# Interface substitutions in a minibinder against 2-ODD-C23.2

The target was homoarginine-6-hydroxylase 2-ODD-C23.2 from *Arabidopsis thaliana*.

Target sequence: MVIYHRKVVFTYVRAKRFYHFLNIEMVTDFKSLLPVIDISPLLAKCDDFDMAEDAGVVEVVGKLDRACRDVGFFYVIGHGISDDLINKVKEMTHQFFELPYEEKLKIKITPTAGYRGYQRIGVNFTSGKQDMHEAIDCYREFKQGKHGDIGKVLEGPNQWPGNPQEYKDLMEKYIKLCTDLSRNILRGISLALGGSPYEFEGKMLRDPFWVMRIIGYPGVNQENVIGCGAHTDYGLLTLINQDDDKTALQVKNVDGDWIPAIPIPGSFICNIGDMLTILSNGVYQSTLHKVINNSPKYRVCVAFFYETNFEAEVEPLDIFKEKHPRKETSQVAKRVVYGQHLINKVLTTFANLVENS

Starting binder sequence: SEKVEVEIESDDPYVLEFAVIYIKKIAERYGAEVKVKKKDGKVEVTVKGLSPEVAEKIAEDVKQWAKVLGMKVKIEIDGKEYPLS

In silico complex, binder last:
């Protein structure tokens, strides 16, 4: 027992010194600043059979590995999604949230709408604390019966705003691009873990479910208003598209300090989730983050969550157990049934929403 | 048109890289010309072709995130020092 504890501590200290020795100021960057990763070399080769050998890919993979082993958050640039599209997503979301309350309620979340739709300010709670935001919840659409009795709860179409009229078409295009981008980033992460590019495209992972939360944070005239309480994300990978003129997102670093995620224009903020922690055999850890609002301006955030297959029983992948072994007595992530967890969370969230209305 | 000059000093090469990326992204949004000069522990970024309003916005943005990051910066608009107070 003591030997294992000392070994873990020494390994961590060694890793910090190794980064410093290589002049990879990752430790200093992760203390006060999230890493910025240009993934364009990865994207240029991500469909090539020999992508793992490309020098540009190797460099990106190294940056992904360092970010995911430490803070679990990074900016993504060179992603190929146009600034115009990224900004229009936020602009149309602003237009919707500016509508009168009664107009927004036309797409309110209900059980008959598959738990998809609009939630008013003040009905969401994280760890027992009220979140000062409004939102639209969207989920991947699927054919009736595809996911059995468990999935029946989420059957049906998303409730897209009709005003602005183009909103649905824009967001469906955006979701396609985010899905493709997330898959390609996960190819880099798979290489970073020492796997093939396609370890996250196996039988239980290649038809990913997705969640989108379209979030509006009202302006405030006081400091430290909780827009969203501290949490980790559940899935594999999150892409965050937020207004870039105010900093509200905070990320907990390995030293336990909250660091600001200053928006970079045209970038995504990307982070790993709990399912990736399990699949990587604990090598990559999902990270606590929160939204603290100090601005009088209304602020939009569009969060895309790339998940497993709905029916996936999530456990550490064999290749990552082999490459990153743990003792059998370790309390490592257990098998999780993703779809059941998602449905339980959806039902609990809605029950709380009704009770606090 | 106006010119913004930013000098950034840090022991941390990644902080310098972040600053360059940030200023380039803002300048691209406004169609401005960017020149970058790198030295040990220091980066000089020059942005040209700005309206007065955009020049002040860039200077203010750099001031704010430099304050958040605790960085040493010097900002000039058309050769005049921009206050960091």

All structures were generated computationally, and the effects on binding were predicted from them rather than measured.

## The two helices and the target's 244–246 and 260–265 loops

The first mutant, carrying the binder substitutions I26→M/D61→R, was predicted to bind better than the starting design. On helix 1, methionine lay against target P265, as isoleucine had. On helix 2, D61 had lacked a steady partner, whereas arginine formed a salt bridge with target D244 and touched D245. Removing a negative charge near this acidic loop may have helped, although the effects of the two substitutions could not be separated. Both were carried forward in the running best.

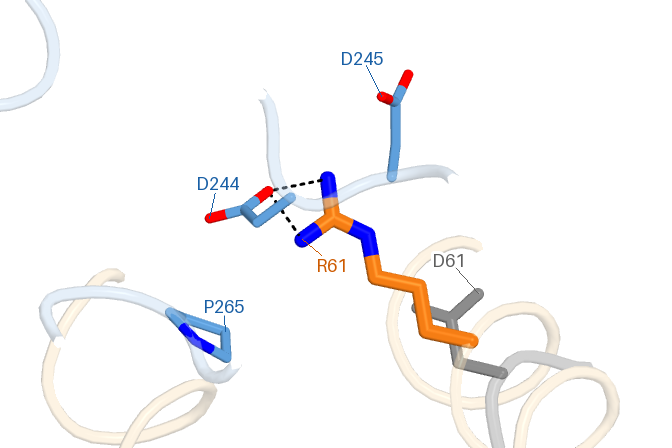
Binder D61→R with target D244, D245 and P265, showing the old side chain in gray, the new one in orange and target residues in blue. Dashes in these pictures mark polar contacts in a single prediction; the discussion ignores those that don't recur across predictions.

For L69→F, on helix 2, the prediction was much weaker binding. Leucine had rested against target L33 and I262, but with phenylalanine the binder could not be placed reliably. A rigid ring may have been too bulky for this hydrophobic site, and leucine was retained.

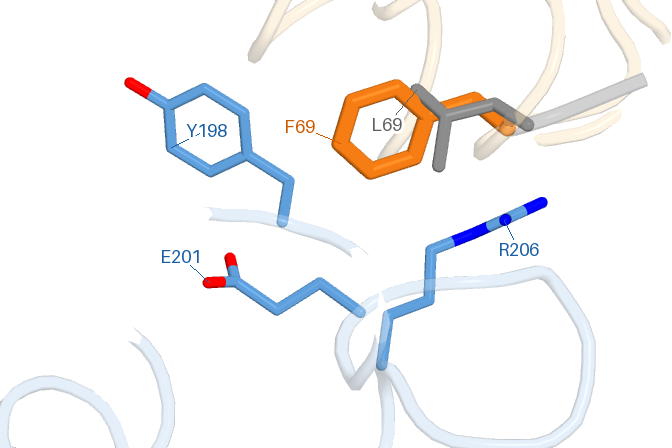
Binder L69→F with target Y198, E201 and R206, the old binder overlaid on the new pose.

Given Q64→M, also on helix 2, the binder was expected to bind about as well as the running best. Glutamine had only grazed target D245 and K246, and methionine merely brushed D245, apparently finding little use for a nonpolar chain at this charged edge. Elsewhere, binder Y14 gained contact with target T28, and binder W65 with target T247 and P263, without net benefit. The substitution was set aside.

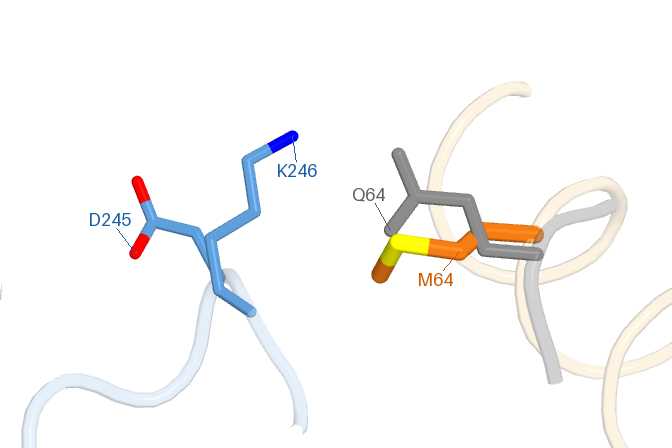
Binder Q64→M beside target D245 and K246.

On helix 1, R29→H made the modelled binding much worse. Arginine had formed salt bridges with target D83 and D244 while leaning on P265, and the mutant had no dependable docking position. Histidine, shorter and mostly uncharged, probably could not replace those interactions, so arginine stayed.

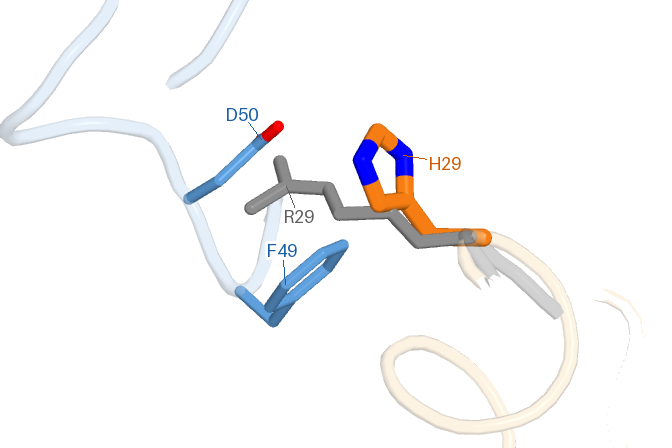
Binder R29→H with target F49 and D50, the old binder overlaid on the new pose.

When Y22→W was introduced into helix 1, predicted affinity fell sharply. Tyrosine had covered target I264 and P265, whereas tryptophan yielded no trustworthy arrangement of the complex. The larger indole may have fitted poorly against this loop, and it was not kept.

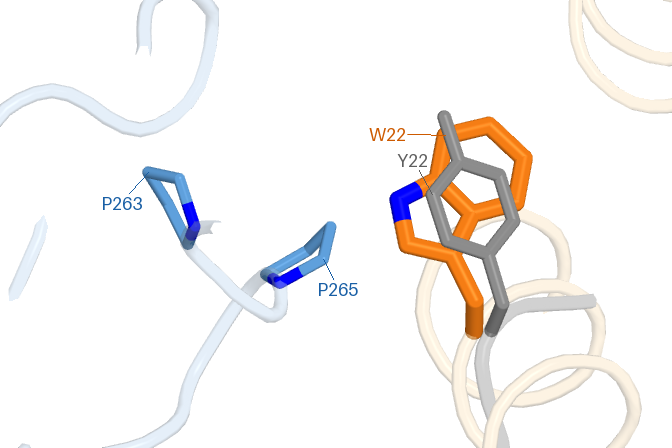
Binder Y22→W with target P263 and P265, the old binder overlaid on the new pose.

The M26→Q mutant was classed as strongly reducing predicted affinity. Methionine had joined helix 1 to target P265, but with glutamine the binder's placement became uncertain. The two side chains are similar in length, suggesting that a polar amide was a poor partner for the nonpolar proline ring. Methionine remained.

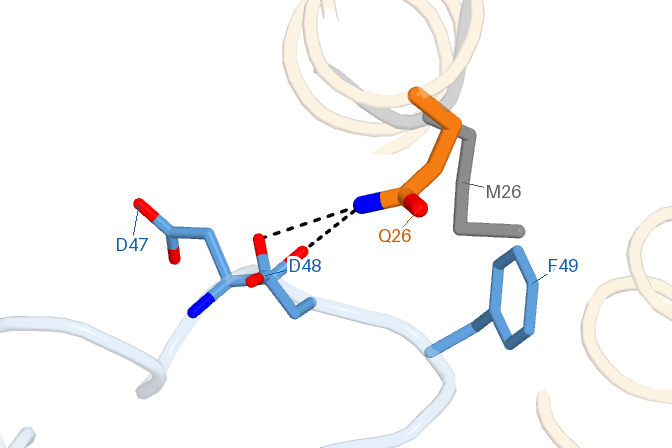
Binder M26→Q with target D47, D48 and F49, the old binder overlaid on the new pose.

Taking on Q64→E gave the binder a slight improvement in computed binding. Where glutamine had skimmed target D245 and K246, glutamate formed a salt bridge with K246. Charge complementarity plausibly supplied the gain, perhaps tempered by the neighbouring target aspartates. This mutant became the running best.

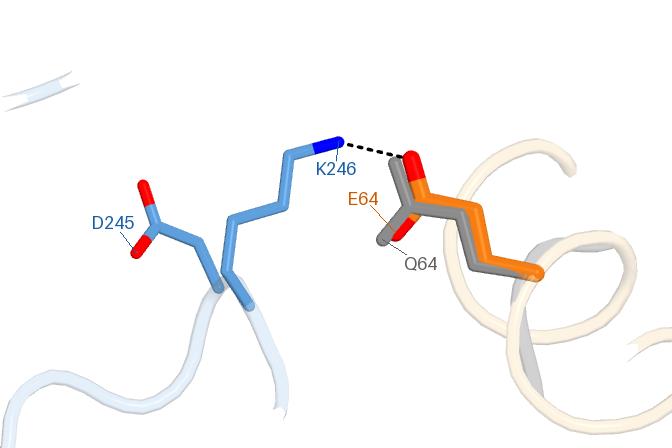
Binder Q64→E beside target D245 and K246.

## The hydrophobic surface around target L33, I262 and P265

For F18→D, on helix 1, the prediction was a large loss of binding. Phenylalanine had nestled among target L33, Y75, I262 and I264, and no reliable complex emerged with aspartate. Losing the ring and bringing a charge to this nonpolar patch were both likely to be costly. The substitution was discarded.

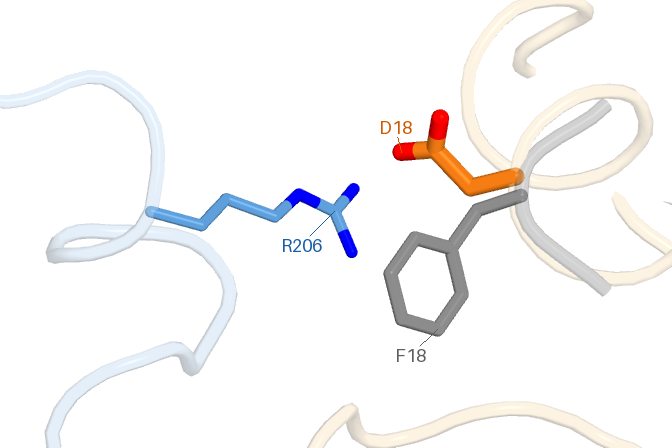
Binder F18→D with target R206, the old binder overlaid on the new pose.

Given Y22→L, the binder was expected to bind much as the running best did. Leucine touched target I262 and I264, where tyrosine had touched I264 and P265. Binder Y14 shifted from target F30 to L33 and gained hydrogen bonds to the backbone of target L34 and V36, while binder V15 and M26 lost their respective contacts with target L33 and P265. Gains and losses appeared to balance, and tyrosine was retained.

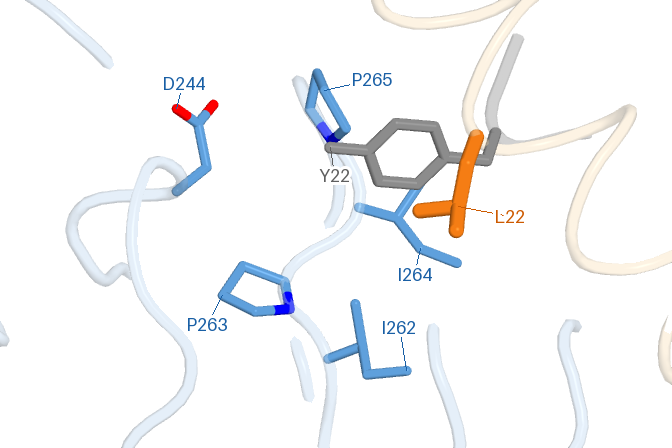
Binder Y22→L with target D244, I262, P263, I264 and P265.

F18→W made the modelled binding much stronger. Tryptophan met the same target residues as phenylalanine, namely L33, Y75, I262 and I264, so its broader ring probably filled the patch more completely. Binder Y14 also left target F30 to lie against L33 and L34, hydrogen-bonding to the L34 backbone. Although the salt bridge between binder E64 and target K246 was lost, this mutant became the running best.

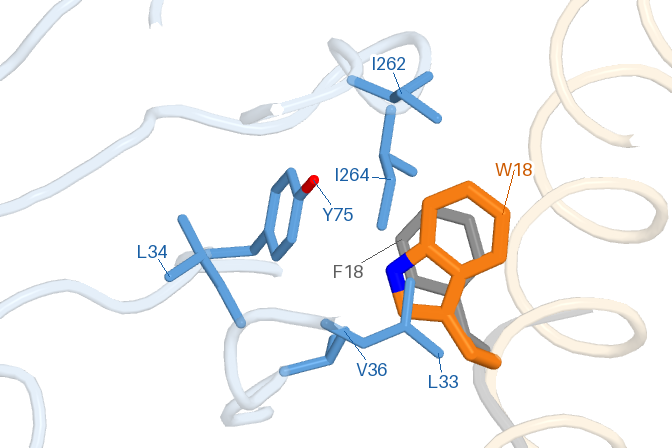
Binder F18→W among target L33, L34, V36, Y75, I262 and I264.

When V68→I was introduced into helix 2, predicted affinity held roughly steady. Isoleucine kept valine's contact with target P260 and added I262. Binder E64 regained its salt bridge, and binder L69 and the G70 backbone engaged target K31, but binder Y14 lost its packing against target L34 and P35. With no overall advantage, the substitution was not adopted.

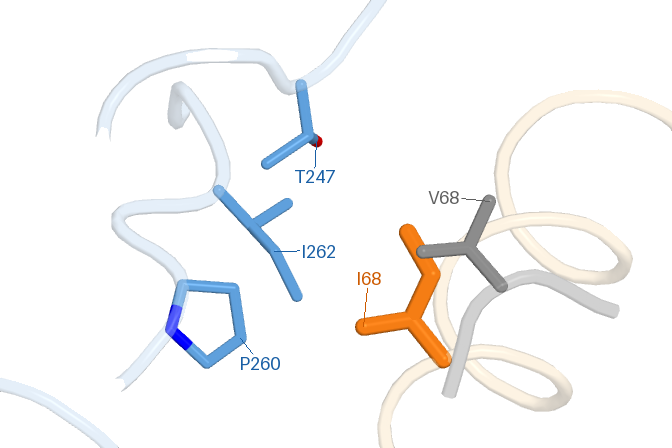
Binder V68→I with target T247, P260 and I262.

The Y22→L mutant, now made in the W18 background, was classed as greatly reducing predicted affinity. Tyrosine had still rested on target I264 and P265, and with leucine no convincing placement was found. The same substitution had been tolerated alongside binder F18, so its effect depended on position 18, a helical turn away. Tryptophan may have needed the tyrosine to support its fit, and Y22 stayed.

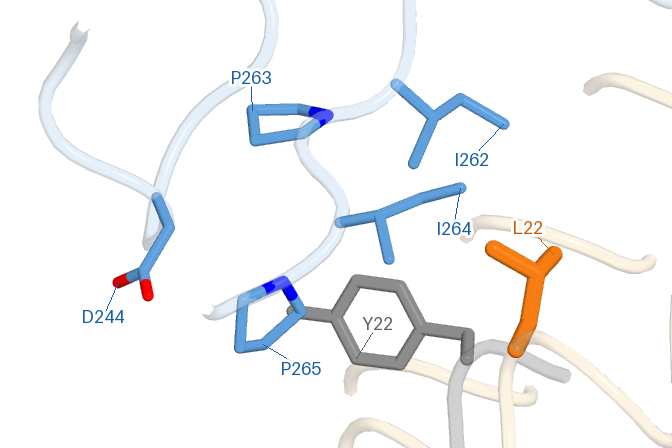
Binder Y22→L beside target D244 and I262 through P265.

Taking on M26→V cost the binder much of its computed affinity. Valine still touched target P265, so the local contact did not explain the loss, although a short, branched side chain may have seated helix 1 differently. Binder Y14 lost its packing with target L34 and P35 and its hydrogen bond to the V36 backbone, and met target V27. Binder W18 gained a hydrogen bond to the target L34 backbone, but binder D12 came close to the like-charged target D29. Methionine was kept.

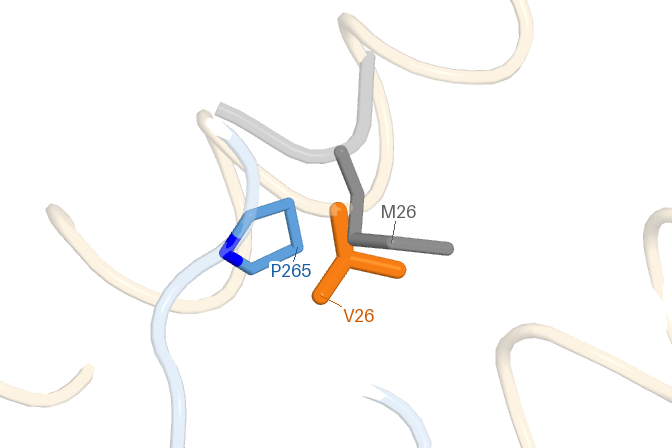
Binder M26→V beside target P265.

For V68→L, the prediction was better binding. Valine had touched only target P260, whereas leucine spanned T247, P260 and I262. Isoleucine, of equal size, had reached I262 without benefit, so shape probably mattered: leucine branches farther from the backbone and may have followed this surface more closely. The substitution entered the running best.

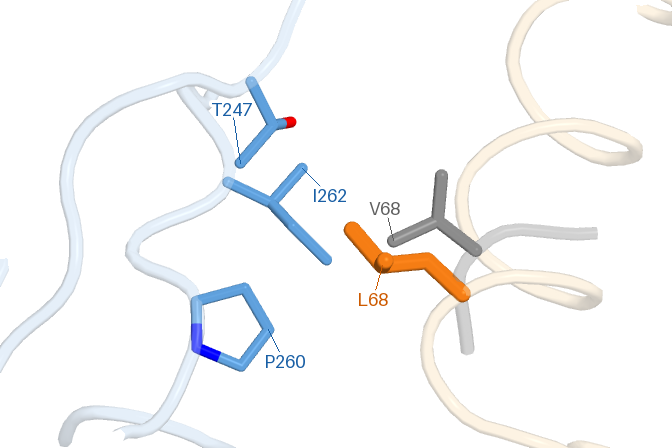
Binder V68→L with target T247, P260 and I262.

## The target's N-terminal segment and acidic loop

D12→W, in the loop before helix 1, made the modelled binding much worse. Aspartate had touched target F30, while tryptophan spread over target A15, Y19, M26 and F30, and binder D11 met target F18. Binder Y14, however, moved onto target F30, giving up its packing with L34 and its hydrogen bonds to the L34 and V36 backbone. The added hydrophobic contact apparently did not compensate for this rearrangement, and aspartate was retained.

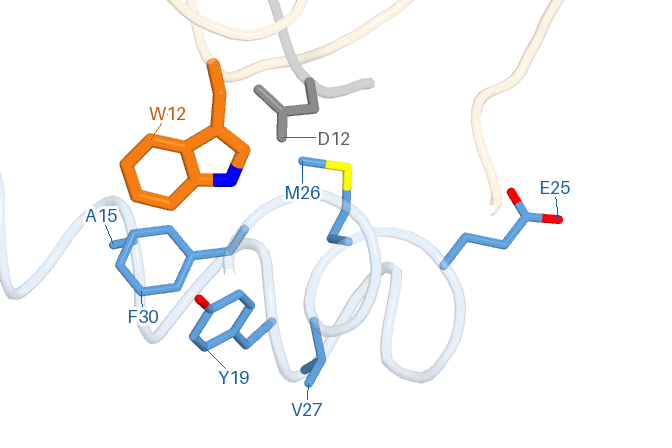
Binder D12→W with target A15, Y19, E25, M26, V27 and F30.

When R61→Y was introduced into helix 2, predicted affinity was essentially unchanged. Tyrosine stayed against target D245 but lacked arginine's salt bridge and backbone hydrogen bond with D244. Binder L68 also lost touch with target T247 and P260, while binder Y14 gained target T28. The lost contacts therefore seemed dispensable in this setting, as did a positive charge at position 61. The running best kept arginine.

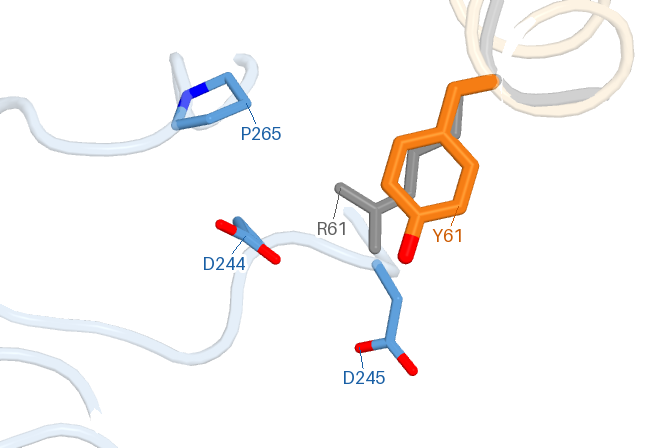
Binder R61→Y with target D244, D245 and P265.

## The interface as a whole

The best design overall carried F18→W/I26→M/D61→R/Q64→E/V68→L. It was predicted to bind far better than the starting design, and its interface was modelled with confidence.

Final binder sequence: SEKVEVEIESDDPYVLEWAVIYIKKMAERYGAEVKVKKKDGKVEVTVKGLSPEVAEKIAERVKEWAKLLGMKVKIEIDGKEYPLS

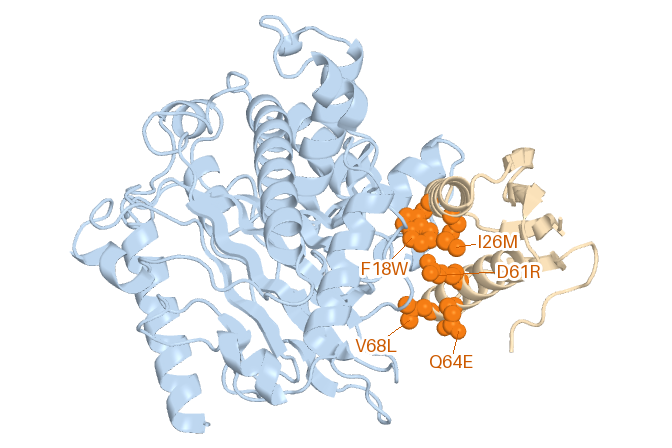
The final complex, with the target in pale blue, the binder in pale orange and the side chains that differ from the start as orange spheres.

The predictions favoured a closely fitted hydrophobic face on the binder. On helix 1, this meant tryptophan at position 18 against target L33, Y75, I262 and I264, accompanied by tyrosine at 22 and a long nonpolar methionine at 26, both reaching target P265. On helix 2, leucines at 68 and 69 suited the surface around target P260 and I262. Binder Y14 was never substituted, but its hydrogen bonds to the target L34 and V36 backbone appeared worth preserving.

Among the binder's charged positions, the predictions favoured arginine at 29, facing target D83 and D244. Position 61 accepted arginine or tyrosine, and glutamate at 64 offered only a slight advantage. They argued against aspartate at 18, glutamine or valine at 26, histidine at 29, and leucine at 22 once W18 was present. Extra aromatic bulk was favoured at 18, but tryptophan at 12 or 22 and phenylalanine at 69 were best avoided.